# Recognition of desulfoferrodoxin by an antibody Fv

Desulfoferrodoxin is a non-heme iron protein that reduces superoxide in anaerobic microbes.

Target sequence: MIRCNQLYICEHCGNIVEIVQAGGPKVRCCGQAMTLLEENTRDAAQEKHVPVVVEEDGGIRVTVGEVAHPMTDEHWIPWIEVIQGPTILRKHLLPGETPEAFFAGIKGPVVARAYCNLHGHWTRG

The site lay mostly in loops and combined acidic residues with histidines and nonpolar side chains.

Starting Fv: VH: EVQLVQSGAEVKKPGESLKISCKGSGYDFAYFRIGWVRQMPGKGLEWMGLINPKGSITEYSPSFQGQVTISADKSITTAYLQWSSLKASDTAMYYCARTSGRYRRLLKSWGQGTLVTVSS VL: DIVMTQTPLSSPVTLGQPASISCRSSQSLDAGFGHYSLSWLQQRPGQPPRLLIYEVSKRFSGVPDRFSGSGAGTDFTLKISRVEAEDVGVYYCMQHEDLPITFGGGTKVEIK

This is the structural model for those sequences.
Amino acid sequence: MIRCNQLYICEHCGNIVEIVQAGGPKVRCCGQAMTLLEENTRDAAQEKHVPVVVEEDGGIRVTVGEVAHPMTDEHWIPWIEVIQGPTILRKHLLPGETPEAFFAGIKGPVVARAYCNLHGHWTRG
Amino acid sequence: EVQLVQSGAEVKKPGESLKISCKGSGYDFAYFRIGWVRQMPGKGLEWMGLINPKGSITEYSPSFQGQVTISADKSITTAYLQWSSLKASDTAMYYCARTSGRYRRLLKSWGQGTLVTVSS
Amino acid sequence: DIVMTQTPLSSPVTLGQPASISCRSSQSLDAGFGHYSLSWLQQRPGQPPRLLIYEVSKRFSGVPDRFSGSGAGTDFTLKISRVEAEDVGVYYCMQHEDLPITFGGGTKVEIK
Repeated sequence: MIRCNQLYICEHCGNIVEIVQAGGPKVRCCGQAMTLLEENTRDAAQEKHVPVVVEEDGGIRVTVGEVAHPMTDEHWIPWIEVIQGPTILRKHLLPGETPEAFFAGIKGPVVARAYCNLHGHWTRG
Repeated sequence: EVQLVQSGAEVKKPGESLKISCKGSGYDFAYFRIGWVRQMPGKGLEWMGLINPKGSITEYSPSFQGQVTISADKSITTAYLQWSSLKASDTAMYYCARTSGRYRRLLKSWGQGTLVTVSS
Repeated sequence: DIVMTQTPLSSPVTLGQPASISCRSSQSLDAGFGHYSLSWLQQRPGQPPRLLIYEVSKRFSGVPDRFSGSGAGTDFTLKISRVEAEDVGVYYCMQHEDLPITFGGGTKVEIK
């Protein structure tokens, strides 16, 4: 069942879509159903992928992960997100940057999400 | 170090089948795509197709769709290019190349090539 | 298919002098966020192609700084500031924005 905020990937072209509004039973790309990006799989190291959330003065900092994830052209974190109630914030990252994001003005519990270009989708919260 | 080592040169007759190989090492084979590129004698480069070894998902150039089969065996980190019936016009150098992690279609690391000669 | 038109076809150059190679695409290669899916390959005589430049202007590991790339939209240039004997070969532009991946026709660089 498709739900708001789910991410889907096309196994053929690599398009990734986020569901903003769930209106149908399937998302298709390249003539086939897209694959749900399952969260927190066991095929990679959790200490490098599961986001770590720290409250700081003026906002929150999300780091990926407890042990810093690689940020090379071959293997990196393209974005980090936080979800709090009706709000989702996303920061895109480039290779060579630190695998982290600061979200100003956010306090209290969030769901943090990060995507690894090789190892998929990872969450905390 | 990323390395792609291709199988040796082949001399074949028209109508024969052929399967050439590209063995990858120095990286996690399942997470990167392998492309095949043809270079006819004295000519430029032609992309034939790509394979994602994870799930064995292929994309073919329209010019090569139905003409060749691209496959991979993750257990031995090897990709293949295969003809069921060779033609003299298949005489060429064939390269495999691995894509980059960031750019899905960037042919980054190249094998040494396999010369295929098809003559009567 | 995105057509890649490369000029010149042949570039004979005196040793130590510059060379300039042009590549034009039939469609914009703008991948968004200031990124272009345009790369340059070098093929020395008897050798496989190797990556020289990616994302228009980024030199691949081990590529000398005498190689530089520039361009935007549909027009791209590879420059060799001082051609050395080892630079003899054929140079190809390659677009990887869309399938099929396509190449320019090649430019042969040779020493006069």

All structures and binding outcomes here came from computational prediction, and none was measured experimentally. Numbering is sequential along each chain, and antibody residues are marked VH or VL.

At the start, VH Y31 and F32 in CDR-H1 rested against target L118, while VH I57 and E59 in CDR-H2 met target H12. In CDR-H3, VH R98 and K108 paired with target E74, and VH R102 with target D73. Each trial was compared with the reference, the best design up to that point.

## Trial 1: VH I57K and R102Y

The variant carrying VH I57K and R102Y was predicted to bind worse and was set aside. In the reference, VH I57 lay against target E11 and H12. VH R102 held target D73 through a salt bridge and a backbone hydrogen bond, and leaned on target W76 and P95. The variant could not be placed reliably. Tyrosine cannot supply that salt bridge, but either change may have been responsible.

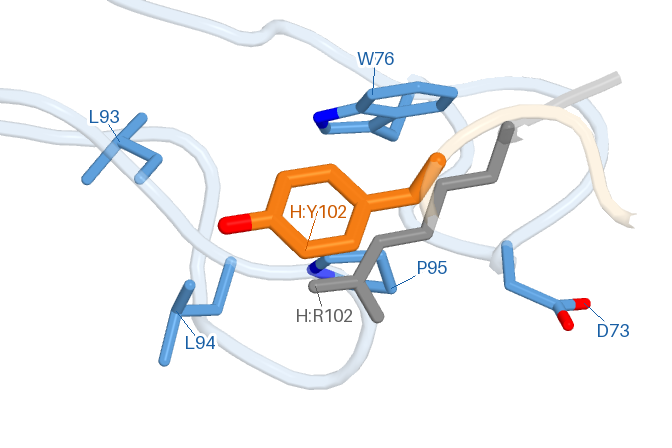
VH R102Y beside target D73, W76 and P95, with the old side chain gray, the new one orange and target residues blue. In every panel, a dashed line is a polar contact in that particular model; some don't hold up in repeat predictions, and the text doesn't count them.

## Trial 2: VH G55S and K108R

Together, VH G55S and K108R were expected to enhance affinity, and both entered the reference. VH S55 grazed target E11, where glycine had made no lasting contact. VH R108 kept the lysine's packing and salt bridge with target E74. Arginine's broad guanidinium group may suit that carboxylate better, although neither change was tested alone.

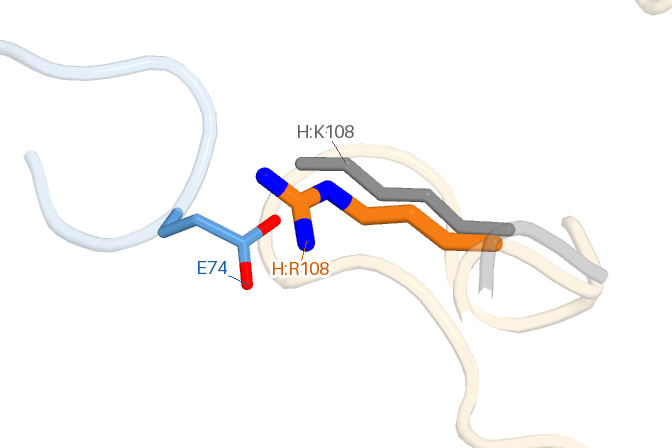
VH K108R beside target E74.

## Trial 3: VH E59H and R104L

With VH E59H and R104L, the Fv was predicted to bind far worse, so the reference stood. VH E59 had packed against and hydrogen-bonded to target H12, and in the starting design VH R104 had reached target G14 and the backbone of C13. The variant's position was uncertain, leaving the loss of these contacts only a possible explanation.

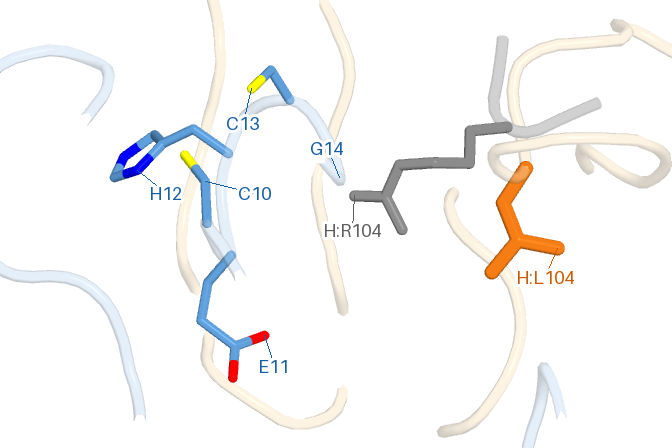
VH R104L beside target residues C10 to G14.

## Trial 4: VH A30I and S55K, VL F60A

Combining VH A30I and S55K with VL F60A left predicted binding about the same, and the changes were not kept. VH K55 packed against target E11 and formed a salt bridge, but VH R108 lost its packing on target E74. The gain and loss may have cancelled. The other two positions made no steady contact before or after.

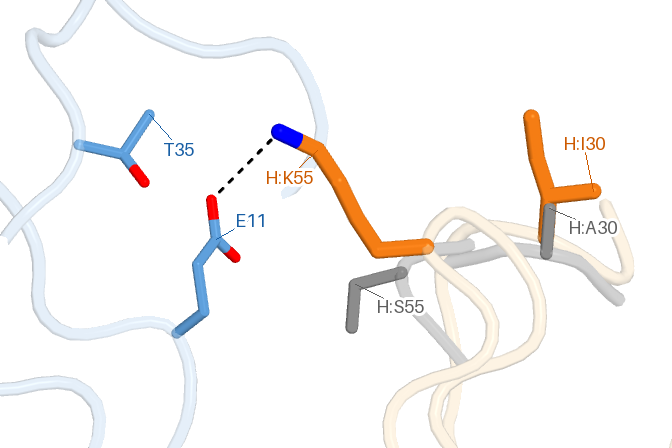
VH S55K and A30I with target E11 and T35.

## Trial 5: VH N52G and R102S

VH N52G with R102S was expected to give a much weaker binder and was discarded. VH N52 had only brushed target E11, whereas VH R102 had engaged target D73, W76 and P95. No dependable model of the complex emerged. Serine lacks arginine's charge and reach, a plausible cause, though the added glycine might also have loosened CDR-H2.

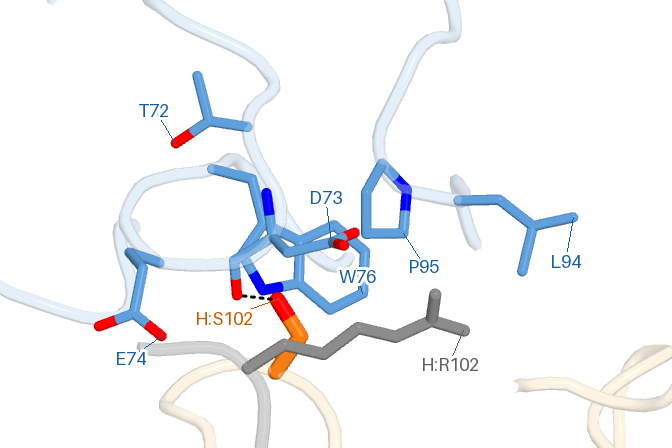
VH R102S near target D73, W76 and P95.

## Trial 6: VH Y31W, F32Y and I57P

The changes VH Y31W, F32Y and I57P were expected to reduce affinity sharply and were dropped. VH Y31 had hydrogen-bonded to target D43 and covered L118 and H119, with VH F32 sharing L118. The new arrangement was unresolved. Larger aromatic groups may have crowded this patch, or proline may have distorted the segment facing target E11 and H12.

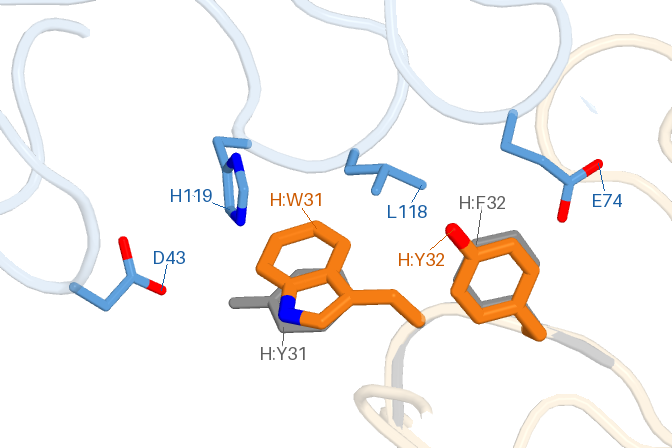
VH Y31W and F32Y, laid onto the reference pose, with target D43, L118 and H119.

## Trial 7: VH S100Y, R102L and R108S

An Fv bearing VH S100Y, R102L and R108S was predicted to bind much worse and was not retained. The arginines had formed salt bridges to target D73 and E74, and VH S100 had lightly touched E74. No trustworthy placement was found, but removing two positive charges opposite an acidic loop was a likely contributor.

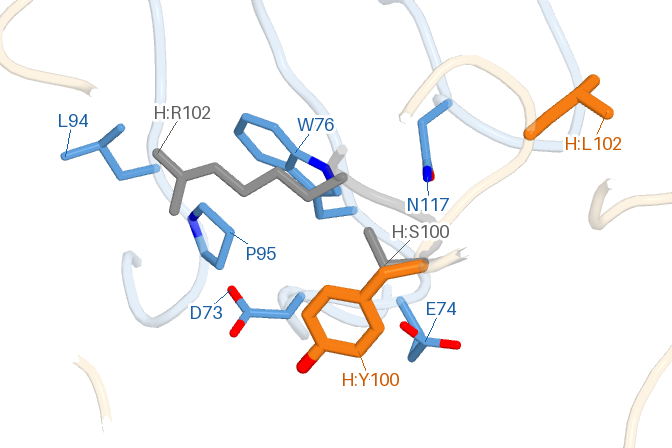
VH R102L and S100Y, laid onto the reference pose, with target D73, E74 and W76.

## Trial 8: VH D28E and N52L

The variant with VH D28E and N52L was predicted to bind better and became the reference. VH E28 hydrogen-bonded to target H119, where the shorter aspartate had found no steady partner. VH L52 gave up a faint contact with target E11, while VH R33 gained a hydrogen bond to that residue's backbone. Either new bond could have helped.

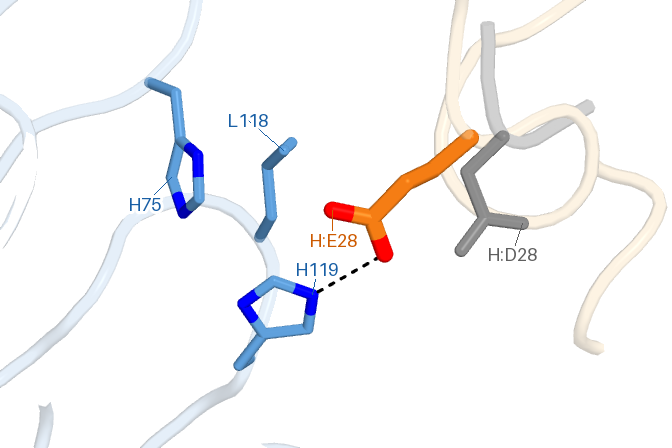
VH D28E near target H75, L118 and H119.

## Trial 9: VH G101I

On its own, VH G101I was expected to reduce affinity, so glycine stayed. Its backbone hydrogen bond to target E74 gave way to glancing contacts with target W76, N117 and L118. VH R104 also left target G14, although VH R33 gained a bond to the backbone of target H12. A side chain here probably hindered the loop's close approach.

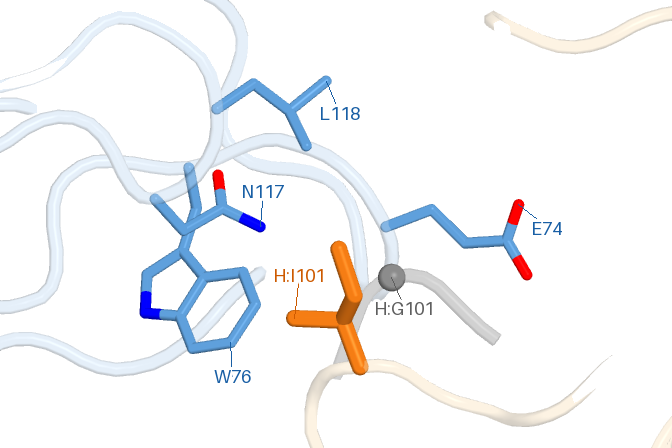
VH G101I among target E74, W76, N117 and L118.

## Trial 10: VH R104I

The single change VH R104I was expected to yield a stronger binder and was carried forward. Arginine had packed against target G14, whereas isoleucine only skimmed C13 and G14. Hydrogen bonds appeared elsewhere, from VH S55 to target E11 and from VH R105 to the backbone of target C13, suggesting an indirect benefit. The result also cast suspicion on VH E59H in trial 3, though leucine need not behave like isoleucine.

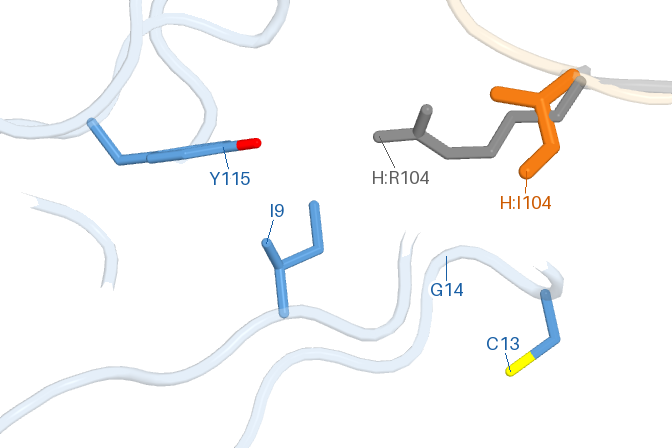
VH R104I near target I9, C13, G14 and Y115.

## Trial 11: VH E28K, Y31L and G101E

With VH E28K, Y31L and G101E, predicted binding was far worse, and the reference was unchanged. The original residues had all made hydrogen bonds: VH E28 to target H119, VH Y31 to target D43, and VH G101 to target E74 and N117. The variant's contacts could not be established. Besides endangering those bonds, it may have forced a carboxylate close to target E74.

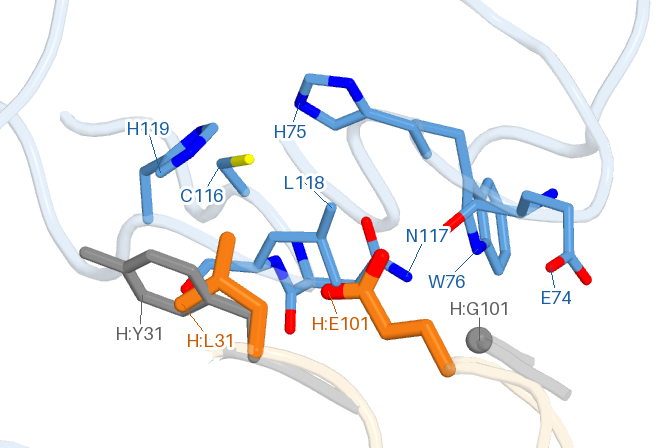
VH G101E and Y31L, laid onto the reference pose, with target E74, N117, L118 and H119.

## Trial 12: VH E28S and F32K

The pair VH E28S and F32K was expected to reduce affinity greatly and was rejected. VH E28 had bonded to target H119, and VH F32 had rested on target L118. The modelled geometry was unreliable, but serine was probably too short to reach the histidine, and lysine a poor partner for the leucine.

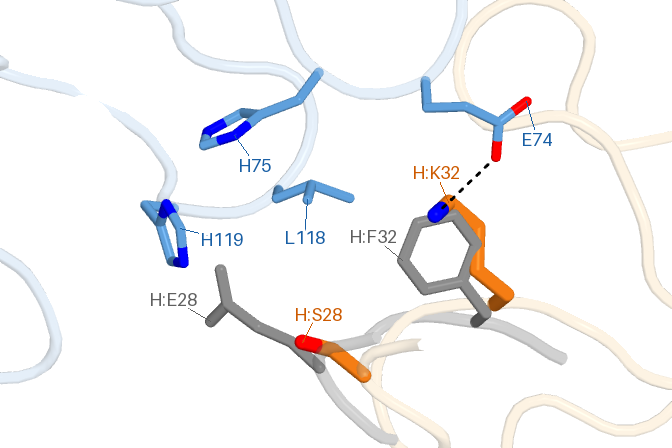
VH F32K and E28S near target E74, L118 and H119.

## Trial 13: VH A30I and I57V, VL F33N

The Fv with VH A30I and I57V plus VL F33N was predicted to bind better and replaced the reference. VH V57 packed against target E11 and H12 as isoleucine had, and the other two positions still lacked steady contact. The contacts did not explain the gain.

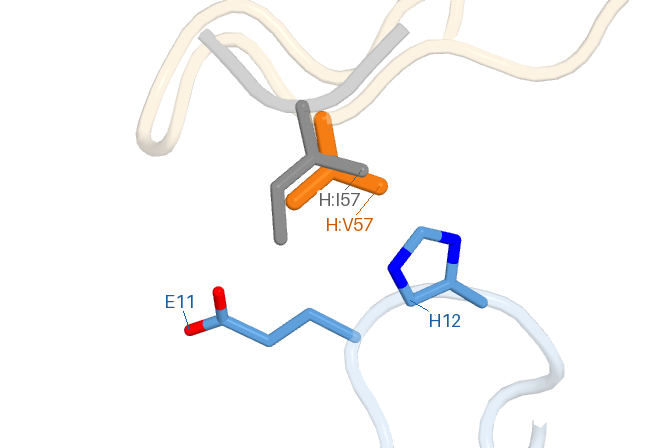
VH I57V beside target E11 and H12.

## Trial 14: VH G101K

VH G101K was expected to make a weaker binder and was not adopted. Lysine packed against target L118, but glycine's backbone bonds to target E74 and N117 disappeared. Target D73 lost its hydrogen bonds to VL Y54 and the VH R102 backbone, and target C13 lost its bond to VH R105. The added side chain appeared to shift the loop.

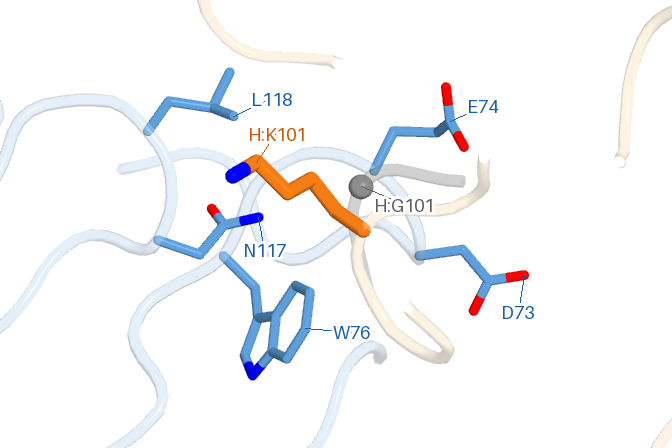
VH G101K among target D73, E74, N117 and L118.

## The resulting design

The best design came from trial 13 and was predicted to bind far better than the start. It carried VH D28E, A30I, N52L, G55S, I57V, R104I and K108R, with VL F33N.

Final Fv: VH: EVQLVQSGAEVKKPGESLKISCKGSGYEFIYFRIGWVRQMPGKGLEWMGLILPKSSVTEYSPSFQGQVTISADKSITTAYLQWSSLKASDTAMYYCARTSGRYIRLLRSWGQGTLVTVSS VL: DIVMTQTPLSSPVTLGQPASISCRSSQSLDAGNGHYSLSWLQQRPGQPPRLLIYEVSKRFSGVPDRFSGSGAGTDFTLKISRVEAEDVGVYYCMQHEDLPITFGGGTKVEIK

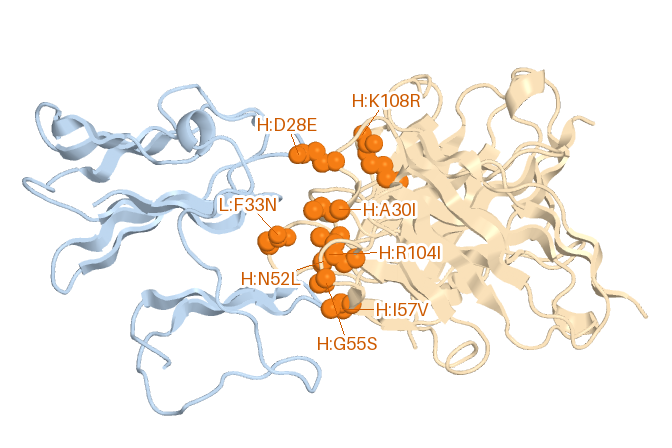
The final complex, with the target pale blue, the Fv pale orange and side chains that differ from the start as orange spheres.

## What the target asked of a binder

The predictions favored positive charge opposite target D73 and E74, supplied by arginines at VH 98, 102 and 108 and supported by a hydrogen bond from VL Y54. Glycine at VH 101 let the backbone bond to target E74 and N117, while isoleucine was preferred to arginine at VH 104.

Around target L118 and H119, they favored aromatic VH Y31 and F32 beside a glutamate at VH 28. Target E11 to C13 was met by a small branched side chain at VH 57 and hydrogen bonds from VH R33, E59 and R105.

The clearest thing to avoid was a bulky side chain at VH 101. Replacing VH R102, Y31, F32 or E59 also went with weaker predicted binding every time, although always in company with other changes.